Side-chain replacements in a minibinder against a Paenibacillus DUF4259 protein

The target is a DUF4259 domain-containing protein from Paenibacillus.

Target sequence: MGAWETGVFDNDGAGDFLIIVERDYSAIVNQIEYVETTWSEDEYMEVDEGSCILAAGELILEAYGVHPVQRLSEKVDLTAVKSQITLELLQKVIGLIQIALNMDNSDRSEVYELWAEADPEDFAKWKQTGQAILHQLEQLSVGA

Starting binder: PNLARLRELERRLEKLQGHLREARELLAKAQREGTLEGLFKAIKYRRRIRRVRMRIAITQRQIRAEAAR

The two are predicted to dock like this:
């Protein structure tokens, strides 16, 4: 899966996403919509798409000041990213992250499956991080 | 052998075999499209099939190792 640590930015899919958004902040919308479209077509979320949507969720939280800016996201124009986030887009991200984290046990997330096949301690850390992002995005959506 | 571990591995294998069947169906559909988009989809589905087959092989080895304990 191209991951070197358990953080949501610590993998190849997230890295590619961050480079794209660094170059063009509006691409965050296109990236989220691409994940949604491929999910709708396949009913399966591949590792890179799952990694991308988790990274998008974290970046949104950083853009709203809920999370501190990380080294890997420090070159992203977070003010510009925030201007792209509608309630509709936020709700899409929340739904897609629920799939990525296998919250309904449907077994449709490759990123979840790969972490579940890995070291149990690393799986727990990755899952806790993702669930915290999901919870905080849900809180953000209610306050909007 | 740890029977709970063995059951978990067997459930994982069944799941992966399902993913493999679904990916093969998606590949066949993409190949029938005859479009540039279908060609790119087929590349994606071949990569997915390759990954799922690798995970199946790993899971099968784990099942054999656990059953042999």
């Amino acid at each position: 899966m191209g991951a070197w640590e358990t953080g949501v930015f610590d993998n190849d899919g997230a890295g590619d996403f961050l480079i794209i958004v660094e170059r063009d902040y509006s691409a965050i919308v296109n990236q989220i919509e691409y994940v949604e479209t491929t999910w709708s077509e396949d009913e399966y979320m591949e590792v890179d798409e799952g990694s991308c949507i988790l990274a998008a969720g974290e970046l949104i939280l950083e853009a709203y000041g809920v999370h501190p800016v990380q080294r890997l996201s420090e070159k992203v124009d977070l003010t510009a990213v925030k201007s792209q986030i509608t309630l509709e887009l936020l709700q899409k991200v929340i739904g897609l992250i629920q799939i990525a984290l296998n919250m309904d046990n449907s077994d449709r997330s490759e990123v979840y499956e790969l972490w579940a096949e890995a070291d149990p301690e690393d799986f727990a850390k990755w899952k806790q991080t993702g669930q915290a992002i999901l919870h905080q995005l849900e809180q953000l959506s209610v306050g909007a | 052998p740890n029977l709970a571990r063995l059951r978990e591995l067997e459930r994982r294998l069944e799941k992966l075999q399902g993913h493999l069947r679904e990916a093969r169906e998606l590949l066949a559909k993409a190949q029938r499209e005859g479009t540039l988009e279908g060609l790119f989809k087929a590349i994606k589905y071949r990569r997915r099939i390759r990954r799922v087959r690798m995970r199946i092989a790993i899971t099968q080895r784990q099942i054999r190792a656990e059953a042999a304990r």

All structures and effects on binding described here are computed predictions, not measurements.

1. The predicted effect of E22->L/R55->M on binding is strongly detrimental. In the starting binder, E22 on helix 1 forms a salt bridge with target R108, while R55 on helix 2 bridges to target E110, E113 and E117 and rests against L114. The uncharged leucine and methionine only graze the target, and binder H19 also loses its hydrogen bond to E113. Lost charge pairing is the likely cause, though the cost can't be divided between the replacements.

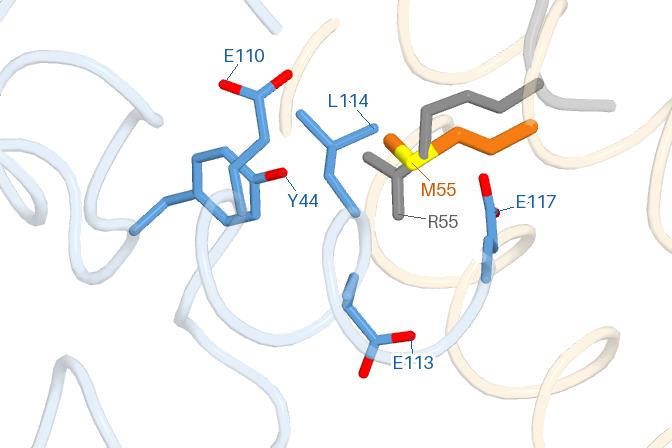
R55->M near target Y44, E110, E113, L114 and E117, with the old side chain gray, the new one orange and target residues blue. Dashes in these pictures mark polar contacts in a single prediction; the text counts only contacts that most of the models share.

2. Following K15->M, the binder is predicted to bind much more weakly. K15, on helix 1, lies against target D107 and E113 and forms a salt bridge with D107. Methionine offers similar reach without the charge, and this mutant has no reliable bound pose. The missing bridge may matter in this particular sequence.

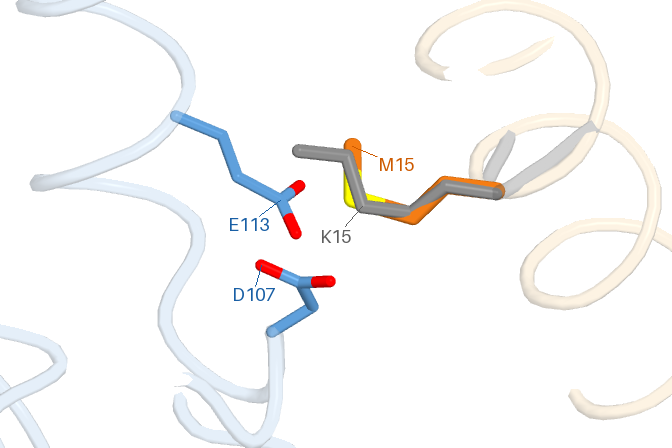
K15->M laid onto the earlier design's pose, with target D107 and E113.

3. K15->R/K44->E falls far short of the running best in the prediction. Arginine keeps the charge at 15, but binder K44, on helix 2, had paired with target D42 and leaned on E46. A glutamate there would face like charges. Repulsion is plausible, but with no dependable pose and both replacements present, it remains a guess.

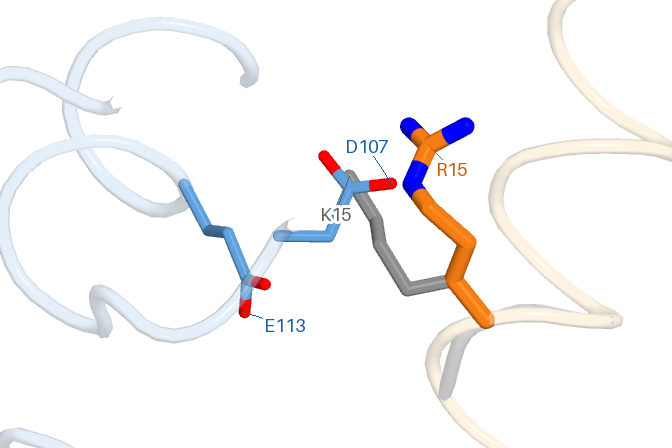
K15->R laid onto the earlier design's pose, with target D107 and E113.

4. The computed effect of K41->L is very unfavorable. Binder K41, on helix 2, only brushes target E41, yet the leucine mutant can't be placed on the target with any certainty. So faint a contact hardly explains the loss, although lysine may supply longer-range attraction to this acidic surface.

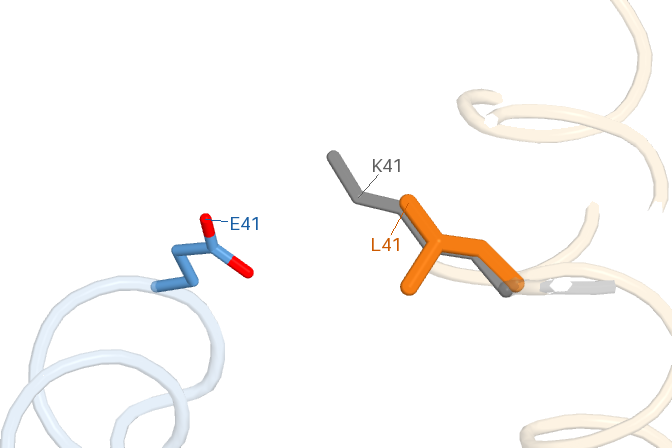
K41->L laid onto the earlier design's pose, with target E41.

5. With E37->K, the binder is expected to bind more strongly, and this mutant becomes the running best. Binder E37, on helix 2, sat close to target E41, putting negative charges side by side. The lysine makes only glancing contact with E41, so the gain probably comes from relieving repulsion rather than forming a new bond.

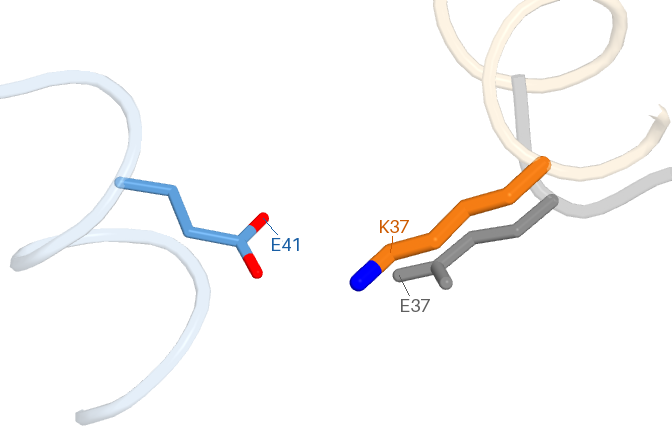
E37->K beside target E41.

6. Set against the running best, K15->W is predicted to do far worse. The binder gives up its lysine salt bridge to target D107, and no convincing complex emerges. A bulky, rigid indole may fit poorly where a slim, flexible chain lay along target D107 and E113.

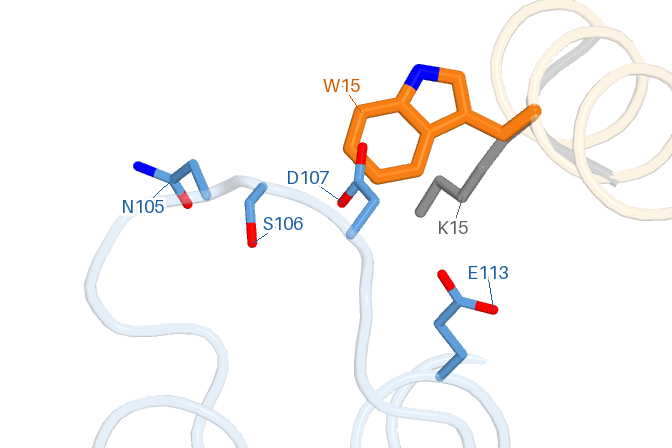
K15->W laid onto the earlier design's pose, with target N105, S106, D107 and E113.

7. The modelled effect of K41->Y/Y45->M is a large loss of binding. Binder Y45, on helix 2, both hydrogen-bonds to target D42 and presses against it, and methionine has neither the hydroxyl nor the ring. The positive charge near target E41 goes too. Either loss could matter, and there is no trustworthy pose to inspect.

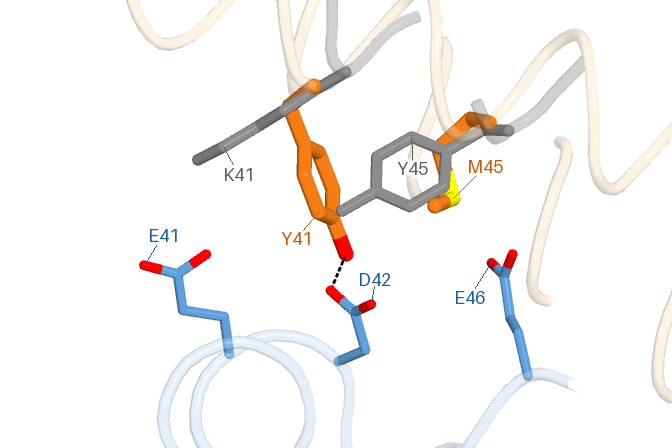
K41->Y/Y45->M with target E41, D42 and E46.

8. After L3->M/V52->F, predicted binding is stronger, and both replacements are carried forward. Binder position 3, on helix 1, has no lasting target contact either way. On helix 2, V52 had none either, but phenylalanine reaches target Y44, and binder R55 picks its salt bridge to E110 back up. Ring-against-ring packing is the likelier source of the gain, though this mutant doesn't isolate it.

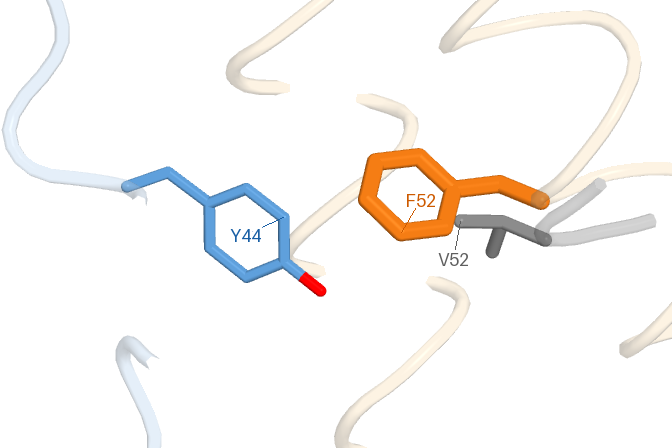
V52->F beside target Y44.

9. R12->A/F52->W is computed to trail the running best by a wide margin, and its bound position is uncertain. Alanine is too short to keep the contact that binder R12, on helix 1, made with target E117. Tryptophan may also be too large for the spot against target Y44. Their effects can't be separated.

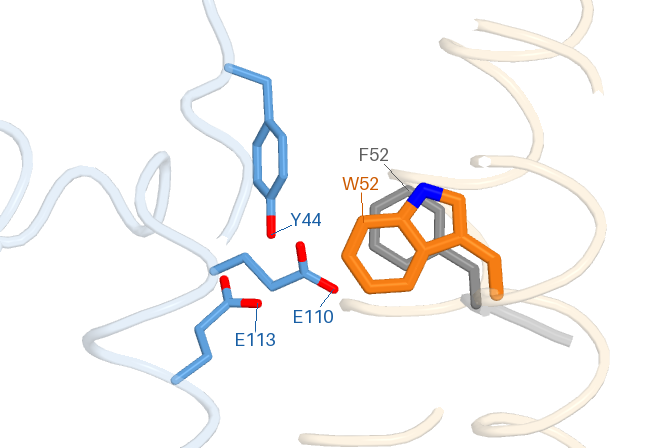
F52->W with target Y44, E110 and E113.

10. The predicted effect of F52->Y is strongly detrimental. The binder's tyrosine still lies against target Y44 and even adds a hydrogen bond to it, so the contacts don't explain the drop. Perhaps the hydroxyl costs more to strip of water than that bond repays.

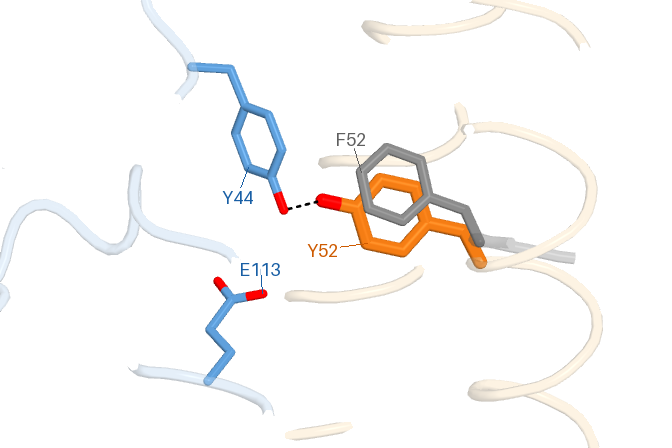
F52->Y with target Y44 and E113.

11. Following K15->M/E33->S, the binder is predicted to bind more strongly, making this the running best. M15 gives up the salt bridge but lies along target D107 and E113, and binder H19 now also nestles against D107. Position 33, on helix 1, stays clear of the target, though serine removes a negative charge from a binder facing an acidic surface. K15->M alone did badly in mutant 2, so its effect apparently depends on the rest of the sequence, which now includes M3, S33, K37 and F52.

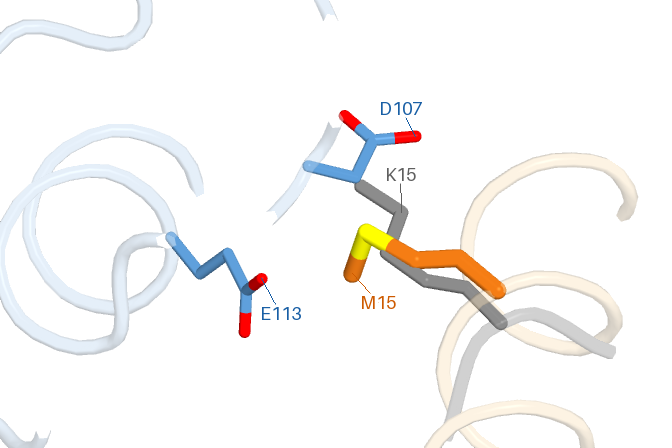
K15->M with target D107 and E113.

12. E10->R/K44->R roughly matches the running best in the prediction and is not kept. Binder position 10, on helix 1, remains off the interface. R44 preserves lysine's salt bridge to target D42, adds bridges to E46 and E49, hydrogen-bonds to Y34 and touches T38. That richer network brings no evident benefit.

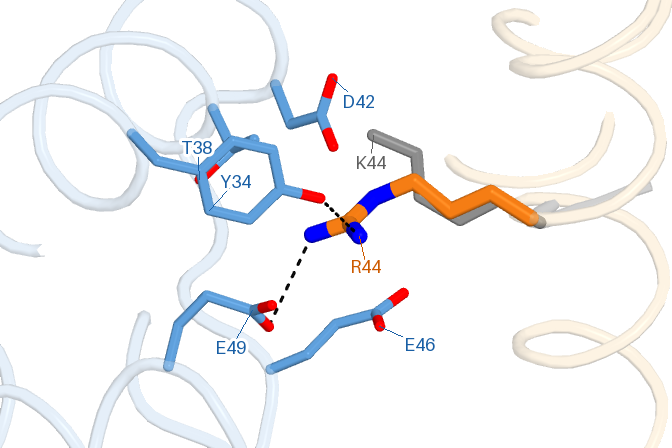
K44->R with target Y34, T38, D42, E46 and E49.

13. The computed effect of K44->R alone is neutral, so lysine stays. Here the binder's arginine pairs with target D42 and rests on E46, without the wider network of mutant 12. Both side chains supply a positive charge to D42, which seems to be what counts.

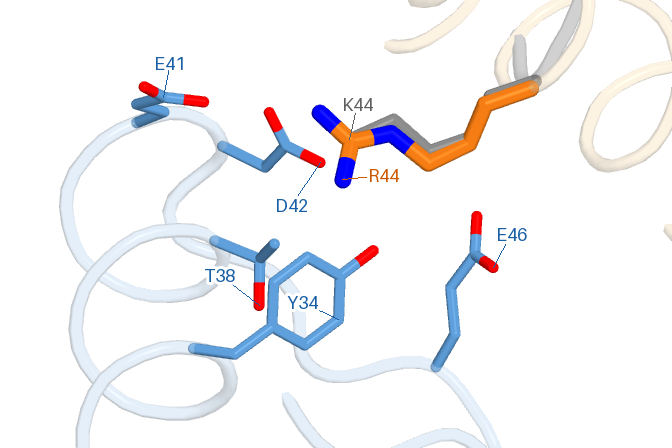
K44->R with target Y34, T38, E41, D42 and E46.

14. With S33->E/F52->V, the binder is expected to bind more weakly. Both positions return to their starting residues. Valine no longer reaches target Y44, binder H19 stops packing against D107, and E33 makes no lasting target contact. This fits a useful role for F52, though the restored negative charge could contribute.

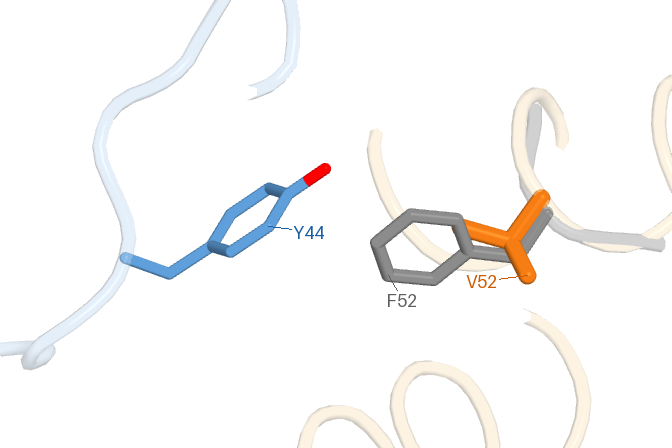
F52->V beside target Y44.

15. R32->A/K44->R is modelled as about level with the running best, which is retained. Binder position 32, on helix 1, stays away from the target as either residue. R44 now bridges to target E41 as well as D42 and leans on E46. Its extra partners shift from mutant to mutant, suggesting that only the D42 pairing is dependable.

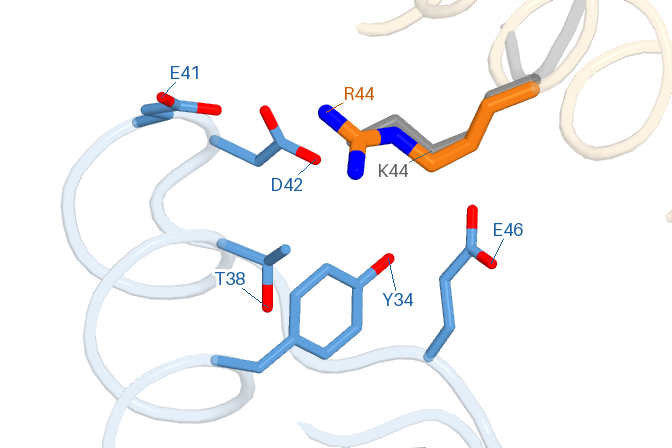
K44->R with target Y34, T38, E41, D42 and E46.

16. The predicted effect of R48->H is very unfavorable, leaving no well-defined complex. Binder R48, on helix 2, forms salt bridges with target D42 and E46 and lies against Y44. Histidine is shorter and mostly uncharged at neutral pH, so it probably can neither span those acids nor balance their charge.

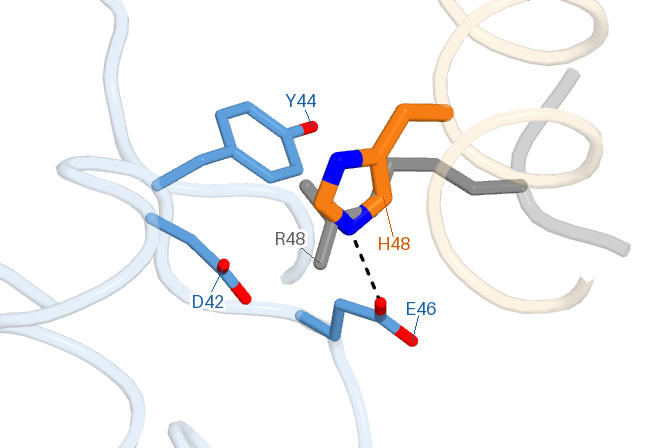
R48->H with target D42, Y44 and E46.

17. After F52->M, predicted binding is weaker. The binder's methionine still contacts target Y44, and binder K44 gains contact with target E46, but that doesn't compensate. A flexible chain presumably covers the tyrosine less well than a flat phenyl ring does.

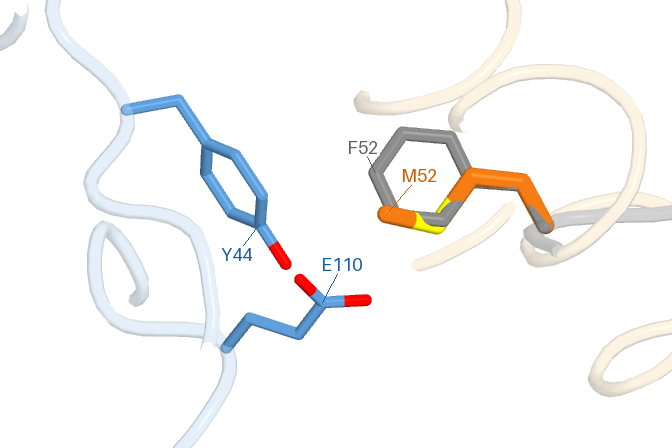
F52->M with target Y44 and E110.

18. F52->L/R55->Q is computed to rank far below the running best. Leucine hardly reaches target Y44. Glutamine loses arginine's salt bridges to target E113 and E117 and only skims L114. Binder H19 trades its D107 packing and E113 hydrogen bond for contact with R108, and new bridges from binder R5 to E117 and R12 to E113 don't rescue the design. As in mutant 1, removing R55 accompanies a large loss, but again alongside another replacement.

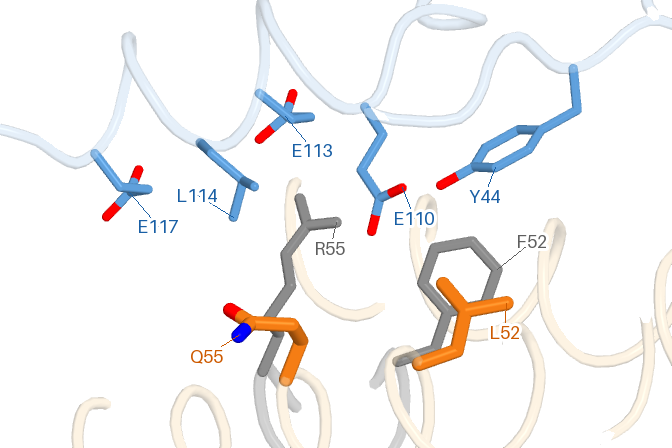
R55->Q/F52->L with target Y44, E110, E113, L114 and E117.

19. The modelled effect of R12->H/E22->D is detrimental. Binder H12 still touches target E117 and adds a hydrogen bond, while D22 keeps the salt bridge to target R108. The contacts give no clear reason, though less positive charge at 12 or shorter reach at 22 could be responsible.

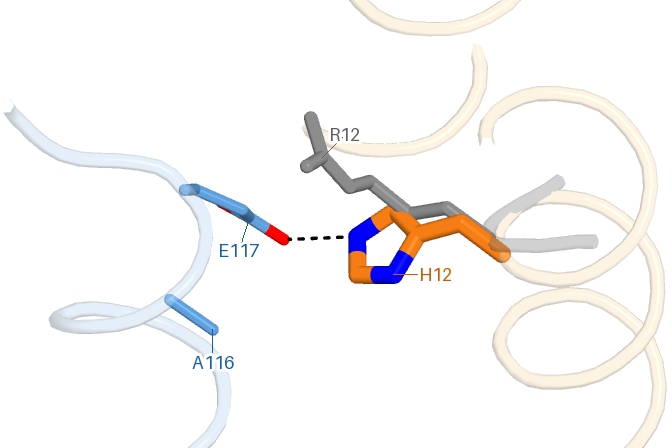
R12->H with target A116 and E117.

The best design overall is mutant 11, which carries L3->M/K15->M/E33->S/E37->K/V52->F. It has a confidently modelled interface and is predicted to bind far better than the starting binder.

Final binder: PNMARLRELERRLEMLQGHLREARELLAKAQRSGTLKGLFKAIKYRRRIRRFRMRIAITQRQIRAEAAR

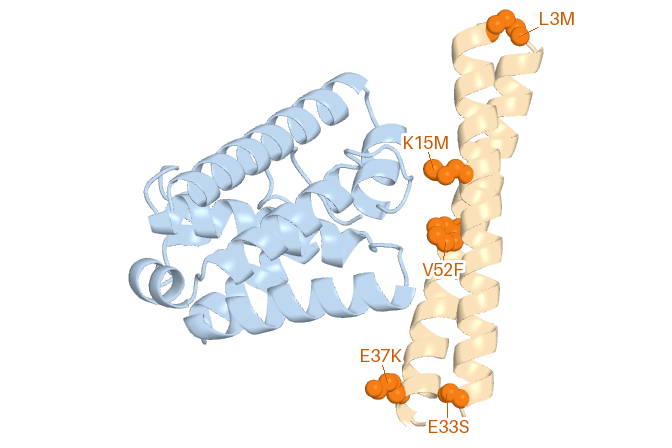
The whole final complex, with the target pale blue, the binder pale orange and side chains that differ from the start as orange spheres.

The predictions favor long, positively charged side chains on binder helix 2, facing the target's acids. R48 pairs with target D42 and E46, R55 with E113 and E117, and K41, in the final complex, with E41. Lysine or arginine at 44 serves D42 about equally, and lysine is preferred over glutamate at 37. R51, which bridges to target E46 and E110, was never varied, and Y45, which hydrogen-bonds to D42, was replaced only alongside K41.

Among these charges, target Y44 offers a packing surface, and the predictions favor phenylalanine at binder 52 to meet it. Tyrosine and methionine each do worse, as do the combinations containing valine, leucine or tryptophan.

On helix 1, the favored design keeps R12 against target E117, E22 paired with R108, and the unvaried H19 and L26, the former hydrogen-bonded to E113 and the D107 backbone, the latter against D42. Position 15 suits a slim, flexible chain, with methionine favored only in the later sequence context.

The changes the predictions disfavor are placing acids near target E41 and D42, neutralizing the basic residues along the binding face of helix 2, and adding bulk at binder 15 or 52. An extra hydrogen bond or salt bridge does not by itself signal better predicted binding.